User: What chemical problem does this site on a bacterial DUF1858 domain-containing protein pose for a nanobody?

Target: MITADIEIEDLVRQYPFSVRYLMEKGIRCIACGEPVWGSLRDAATEKGYDANQLAQFVNEMNTLAEARS

Starting nanobody: QVQLQESGGGLVQAGESLRLSCAASGGTFSRYFMGWFRQAPGKEREFVASIDGDGEPLYAMDFVKGRFTISRDNSKNTLYLQMNSLKPEDTAVYYCAASTDVLRLFYPSRADYWGQGTQVTVSS

Predicted structure:
């Protein structure tokens, strides 16, 4: 289960599809050397997303995770 | 314990295609995330694309978007990179890489296993 407080490292390791998701939304560019530490909330907030957008990201990724299980 | 061997490099003209292969041995291939990196003369090694153990592509960099396709065949223990519409700036040594830790496949020189590299040269 993905939450807003998940660490980016754990998100990517547990849900590898999240690499593309994070990069396409501009939350983190893992391949560009952006940090993998910090929470999803911290990363999204740093990029200017609000709480409603963050909640949408969490919901969308959990839907993707269910579809892949 | 895992051994990787690239092939398929060569000299081609701009606009042509090449298909790189990376044969793996010495382990359970499907357990590994796999990736391609490249290193042009005088440049640092850079990430190109990666794929999970089930054959789902994880990401490909924008500089190759739409031109390169990563794939794998677990029955043959082989990773592929189909390179279309090649440009002179694609000239580099291409390296196959493997790791059980997905994060290691995005950092230069952090993967657990590497091939020897195969030279791709694109003339203008």
């Amino acid at each position: 289960m993905i939450t807003a407080d998940i660490e980016i490292e754990d998100l990517v390791r547990q849900y590898p599809f999240s690499v593309r998701y994070l990069m396409e939304k501009g939350i983190r560019c893992i391949a560009c050397g952006e940090p993998v530490w910090g929470s999803l909330r911290d990363a999204a907030t740093e990029k200017g997303y609000d709480a409603n957008q963050l909640a949408q990201f969490v919901n969308e990724m959990n839907t993707l995770a269910e579809a892949r299980s | 314990q895992v051994q990787l061997q690239e092939s398929g490099g060569g000299l081609v003209q701009a606009g042509e295609s090449l298909r790189l292969s990376c044969a793996a041995s010495g382990g359970t291939f499907s357990r590994y995330f796999m990736g391609w990196f490249r290193q042009a003369p005088g440049k640092e090694r850079e990430f190109v694309a990666s794929i999970d153990g089930d054959g789902e592509p994880l990401y490909a960099m924008d500089f190759v978007k739409g031109r390169f396709t990563i794939s794998r065949d677990n029955s043959k223990n082989t990773l592929y990179l189909q390179m279309n519409s090649l440009k002179p700036e694609d000239t580099a040594v291409y390296y196959c890489a493997a790791s059980t830790d997905v994060l290691r496949l995005f950092y230069p020189s952090r993967a657990d296993y590497w091939g020897q590299g195969t030279q791709v040269t694109v003339s203008s």

Model: The site is largely helical and mixes hydrophobic side chains with charged ones, so a binder must cover greasy patches without stranding charges. All structures and outcomes here are computed, with no measured affinities behind them. Numbering is sequential along each chain.

User: What verdict would you give the binder's Tyr59 to Trp, in CDR2?

Model: Favourable; predicted binding goes up. Tyrosine rests against target Arg20 and Met23, and tryptophan also reaches Glu24. Its broader ring probably covers more of these long side chains. This becomes the working design.

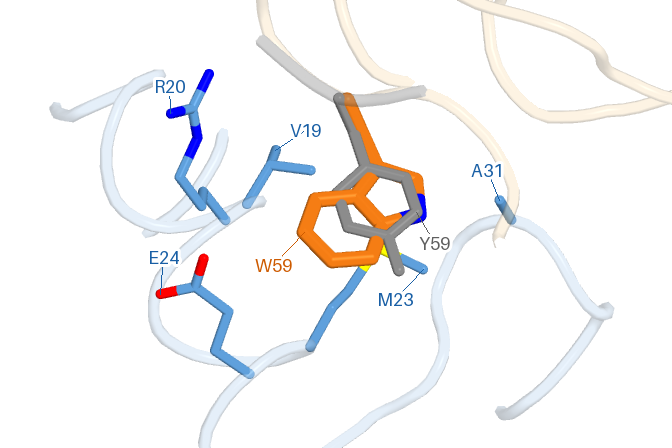
Tyr59 to Trp beside target Arg20, Met23 and Glu24, with the old side chain gray, the new orange and target residues blue. Throughout, dashed lines are the polar contacts of just the one model drawn; a bond that most other predictions lack is treated as absent in the text.

User: Does Trp59 to Tyr, with Tyr107 to Ser in CDR3, enhance binding?

Model: No, predicted binding falls sharply, and no reliable pose emerges. The pair gives up the larger ring at 59 and the ring that brushes target Ile30 and Val36. Trp59 and Tyr107 stay.

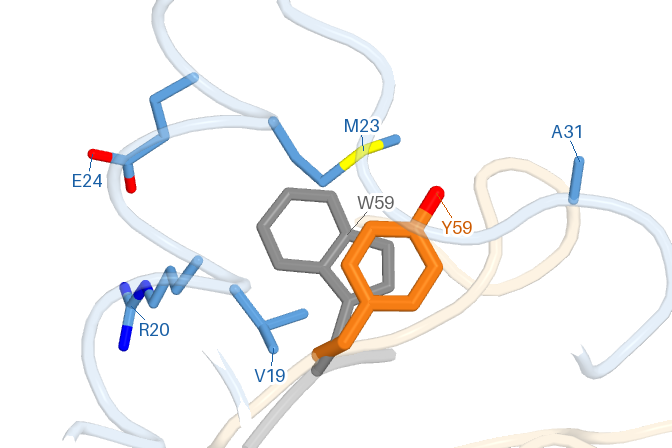
Trp59 to Tyr near target Arg20, Met23 and Glu24.

User: Is the Val102 to Ile variant, in CDR3, a poorer binder?

Model: No, it is predicted to be about equivalent. Isoleucine keeps valine's contacts with target Val12 and Arg13 and adds Pro16, while binder Pro57 loses a backbone hydrogen bond to target Arg20. These may offset each other, and Val102 stays.

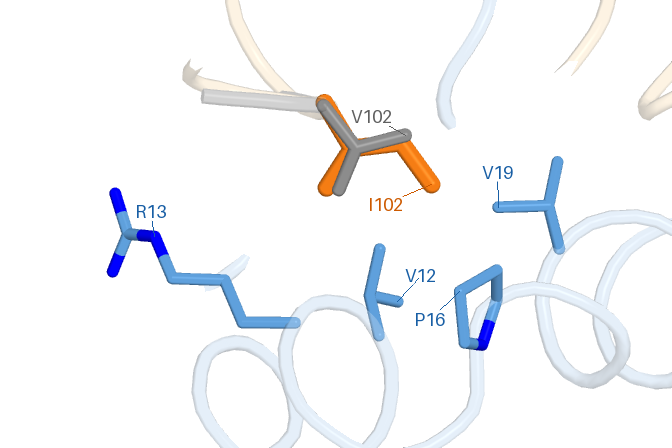
Val102 to Ile among target Val12, Arg13 and Pro16.

User: Do Glu56 to Asp, Trp59 to Tyr and Tyr107 to Asp improve recognition?

Model: No, predicted recognition worsens greatly, leaving the pose uncertain. Glu56, in CDR2, has no steady contact to lose, so I suspect the smaller ring at 59 and the charge near target Ile30 and Val36. None is kept.

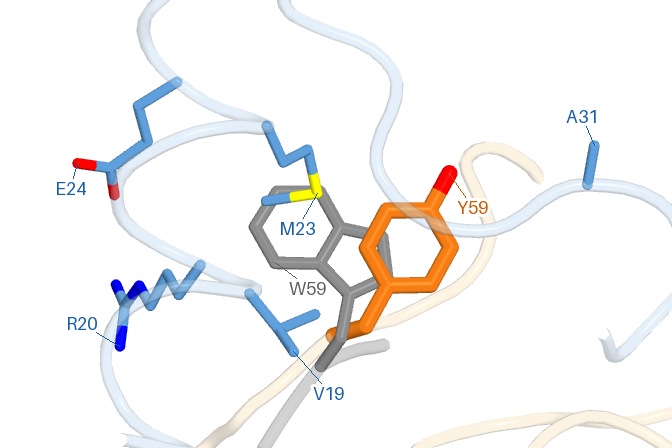
Trp59 to Tyr beside target Arg20, Met23 and Glu24.

User: How would you judge Leu103 to Phe with Phe106 to Gln, both in CDR3?

Model: Unfavourable; predicted binding goes down, without a dependable pose. In the working design, Leu103 nestles against target Glu9, Val12, Arg13 and Val36, while Phe106 covers Val19, Ile30 and Ala31. Phenylalanine may crowd the first patch, and polar glutamine may suit the second poorly. Both are dropped.

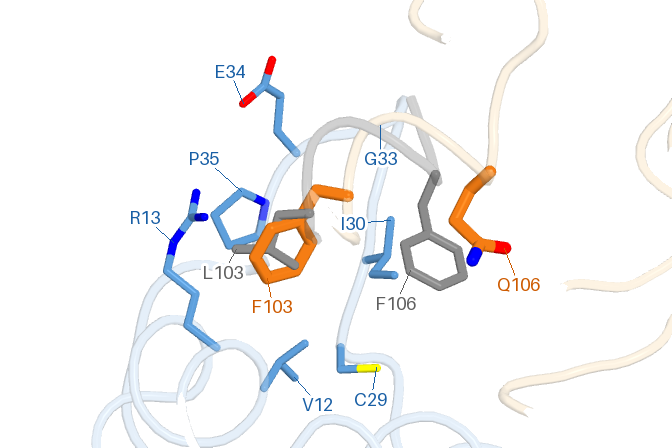
Leu103 to Phe and Phe106 to Gln near target Val12, Arg13 and Ile30.

User: Do Leu103 to Ser, Phe106 to Ile and Tyr107 to Arg strengthen binding?

Model: No, they greatly reduce predicted binding, and the pose is unresolved. Shrinking 103 and 106 plausibly uncovers those same patches, while arginine brings charge near target Ile30. Their effects cannot be separated, and none is retained.

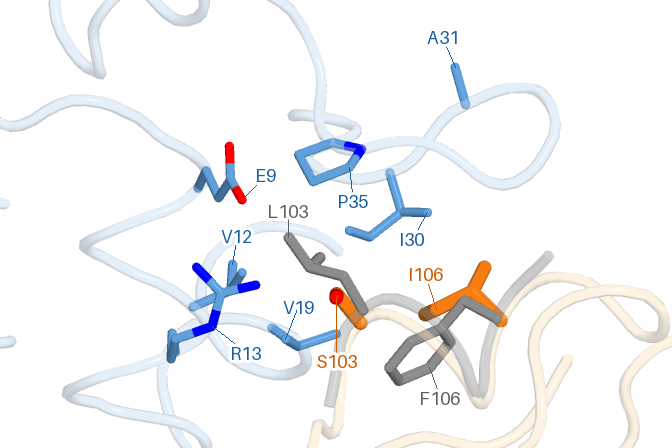
Leu103 to Ser and Phe106 to Ile near target Val12, Val19 and Ile30.

User: Do Phe33 to Ile in CDR1, Leu103 to Ile and Phe106 to Tyr make a poorer binder?

Model: Yes, a poorer one in the prediction. Ile103 and Tyr106 keep their predecessors' partners, but Ile33 loses phenylalanine's contact with target Pro16. Rings pack well against proline, so that loss is a plausible cause, though altered shape at 103 or the hydroxyl at 106 may contribute. The working design stands.

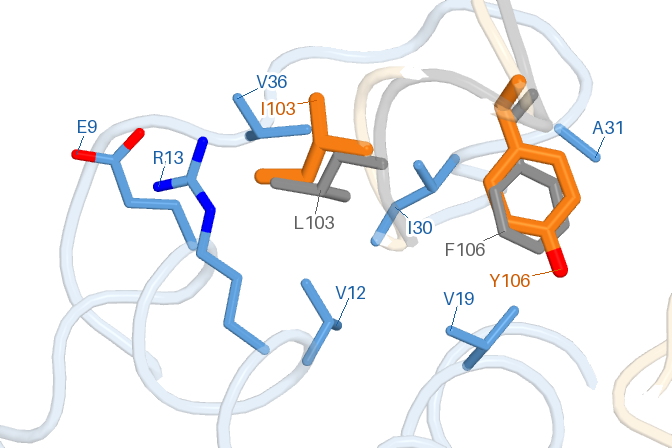
Leu103 to Ile and Phe106 to Tyr against target Val12, Val19, Ile30 and Ala31.

User: Is recognition better with the binder's Phe33 to Tyr, Trp59 to Arg and Leu103 to Phe?

Model: No, predicted recognition worsens, and the binder has no trustworthy placement. Arginine at 59 could repel target Arg20, while the other substitutions add a hydroxyl near Pro16 and bulk near Val12. All are discarded.

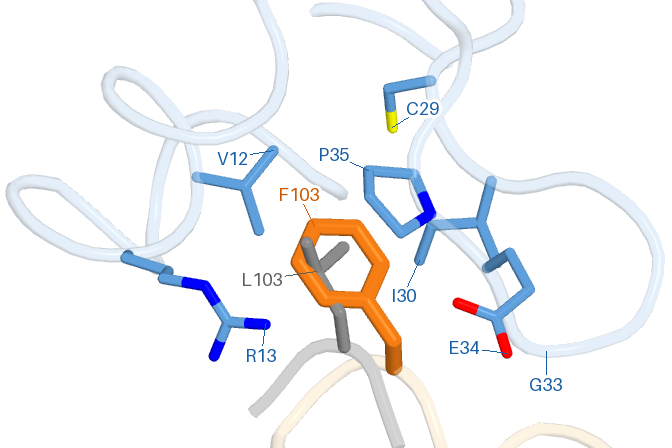
Leu103 to Phe near target Val12, Arg13 and Pro35.

User: What is the verdict on Tyr107 to Ser alone?

Model: Unfavourable; predicted binding drops. Serine grazes target Gly33 instead of Ile30 and Val36, and the interface shifts. Binder Leu103 gains target Pro35, and binder Arg110 forms a salt bridge with Glu34. However, binder Phe47, Pro57 and Val102 lose their links to target Ala31, Arg20 and Arg13, respectively. Tyr107 stays, since its bulk seems to help seat the binder despite its light contact.

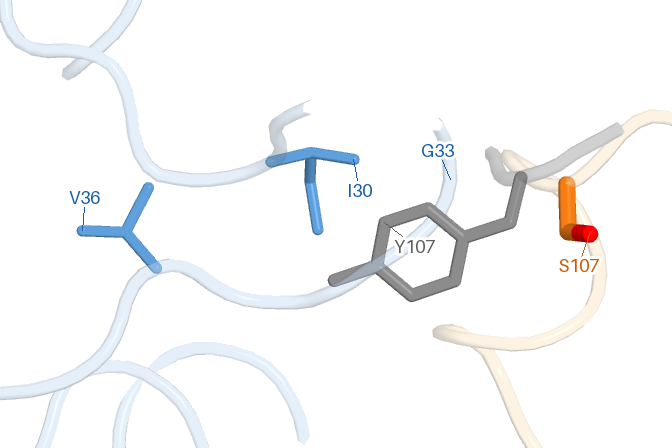
Tyr107 to Ser near target Ile30, Gly33 and Val36.

User: Does Gly53 to Arg with Glu56 to Asp, both in CDR2, enhance binding?

Model: Yes, it enhances predicted binding. Position 53 makes no steady contact either way, Asp56 just reaches target Arg68, and binder Pro57 loses its hydrogen bond to target Arg20. Charge attraction to Arg68 may help, but the contacts hardly explain the gain. Both substitutions join the working design.

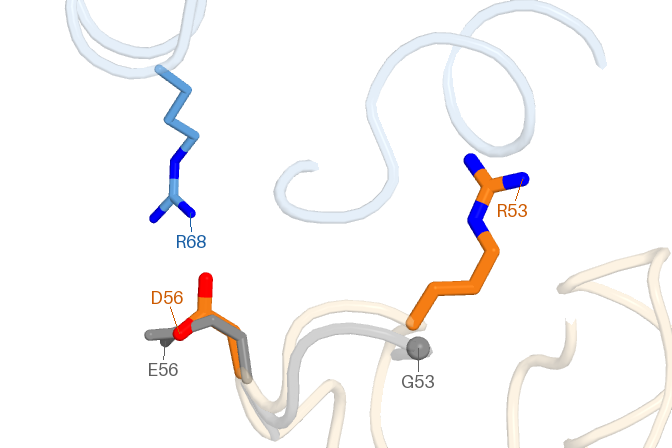
Gly53 to Arg and Glu56 to Asp, shown with target Arg68.

User: Is a binder with Phe33 to Tyr and CDR3's Asp101 to Asn poorer?

Model: Yes, far poorer as modelled, with no convincing pose. Asp101 forms a salt bridge with target Arg13, which neutral asparagine cannot reproduce. The added hydroxyl near target Pro16 may also cost something. Neither is adopted.

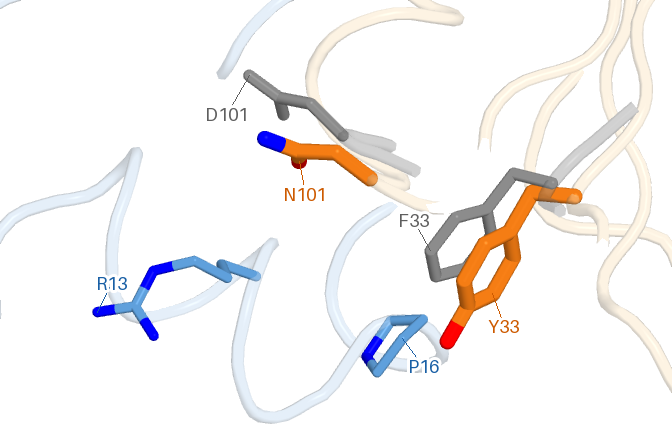
Phe33 to Tyr and Asp101 to Asn near target Pro16 and Arg13.

User: Do the binder's Arg31 to Lys, Pro57 to Thr and Ala111 to Val improve recognition?

Model: Yes, predicted recognition improves. Positions 31 in CDR1 and 111 in CDR3 make no steady contact before or after. In CDR2, Pro57 only skims target Arg20, whereas Thr57 makes a backbone hydrogen bond to it. Binder Tyr107 also settles against target Gly33 and hydrogen-bonds to the backbone there and at Ile30. Removing proline may let CDR2 adjust, but no substitution is isolated. All three carry forward.

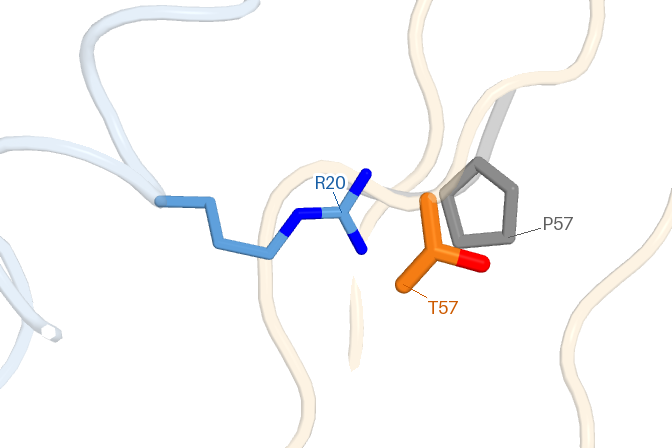
Pro57 to Thr beside target Arg20.

User: What verdict would you give Leu105 to Ile with Tyr107 to Leu, in CDR3?

Model: Favourable; computed binding goes up. Position 105 has no steady contact either way. Tyr107 hydrogen-bonds to the backbone of target Ile30, Cys32 and Gly33 and lies against Ala31 and Gly33; leucine keeps only the Gly33 packing. The contacts do not explain the gain, although hydrophobic bulk may suffice here. Both enter the working design.

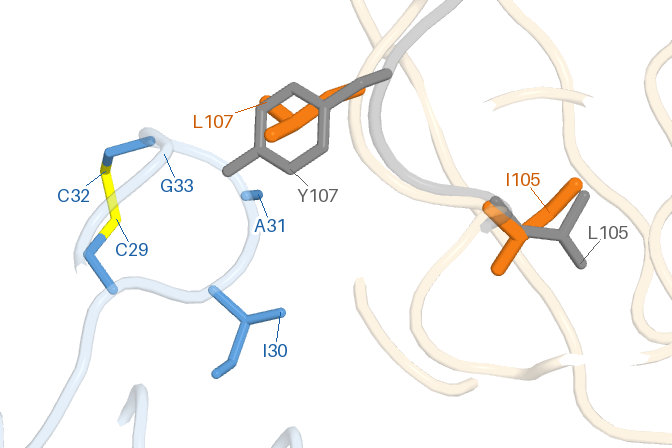
Leu105 to Ile and Tyr107 to Leu near target Ile30, Ala31, Cys32 and Gly33.

User: Does Asp101 to Met enhance binding?

Model: No, predicted binding drops steeply, and the pose becomes uncertain. Methionine cannot replace the salt bridge to target Arg13. This lone substitution isolates the importance of Asp101, which stays.

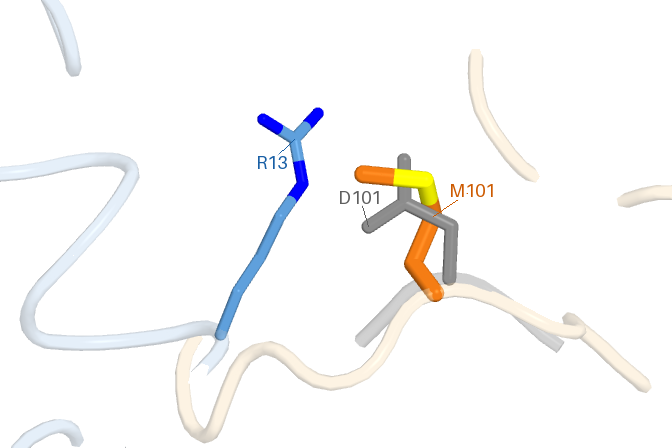
Asp101 to Met near target Arg13, with the variant laid onto the earlier design's pose.

User: Do Leu58 to Glu, Asp101 to Glu and Val102 to Met give a poorer binder?

Model: Yes, much poorer in the prediction, with no settled pose. Leu58, in CDR2, lies against target Pro16, where a charge probably fits badly. Glu101 keeps its charge but may overreach target Arg13, and Met102 lengthens the side chain facing Val12. Any could be responsible, and none is kept.

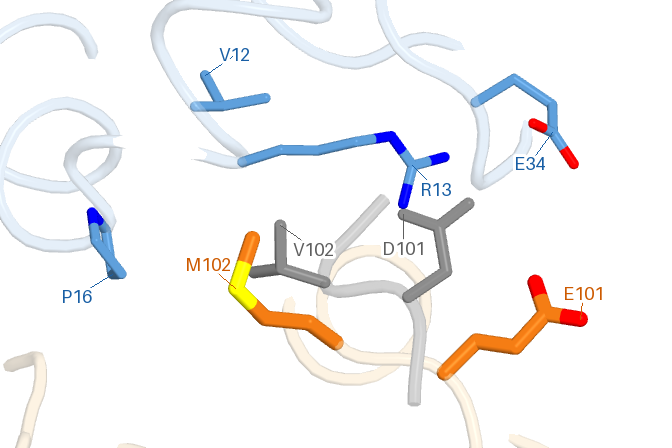
Asp101 to Glu and Val102 to Met near target Val12, Arg13 and Pro16.

User: Does Leu58 to Arg with Leu107 to Ser improve recognition?

Model: No, predicted recognition is far worse, and no firm pose appears. Charge again replaces leucine beside target Pro16, and serine removes bulk beside target Gly33. Both probably cost packing, so both leucines stay.

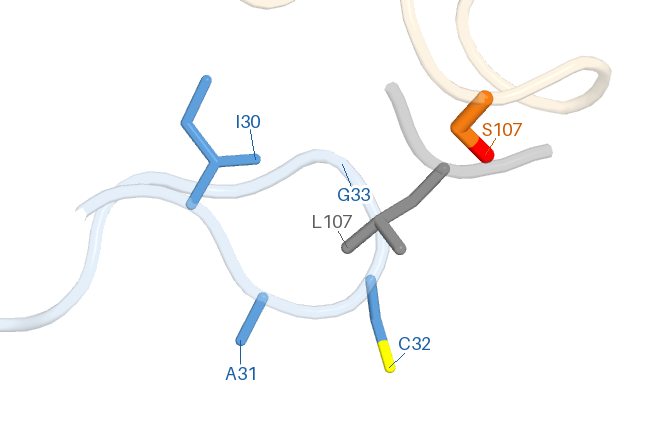
Leu107 to Ser near target Ile30, Ala31, Cys32 and Gly33.

User: Which design is best overall?

Model: The working design, carrying Lys31, Arg53, Asp56, Thr57, Trp59, Ile105, Leu107 and Val111. It is predicted to bind far better than the start, with a confidently modelled interface.

Its sequence: QVQLQESGGGLVQAGESLRLSCAASGGTFSKYFMGWFRQAPGKEREFVASIDRDGDTLWAMDFVKGRFTISRDNSKNTLYLQMNSLKPEDTAVYYCAASTDVLRIFLPSRVDYWGQGTQVTVSS

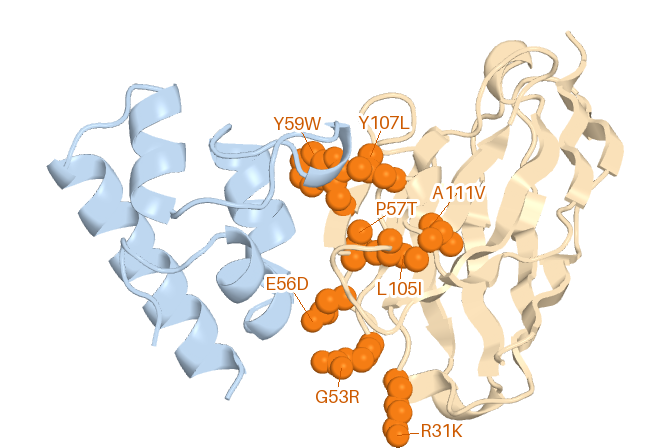
The final complex, with the target pale blue, the binder pale orange and side chains that differ from the start as orange spheres.

User: What does this target want from a binder?

Model: The predictions favor hydrophobic packing around a salt bridge from binder Asp101 to target Arg13. Single substitutions give the clearest evidence: aspartate over methionine at 101, tryptophan over tyrosine at 59, valine or isoleucine at 102, and more bulk than serine at 107, where the best design has leucine.

Binder Phe33 and Leu58 cover target Pro16, and framework Phe47 meets Ala31. Binder Leu103 fills the patch around target Val12 and Val36, and Phe106 covers Val19, Ile30 and Ala31. Phe47 is never varied, and the others change only in combinations.

Those combinations argue, less firmly, against charge at 58 or 107, arginine at 59, smaller or more polar side chains at 33, 103 and 106, and a ring at 103.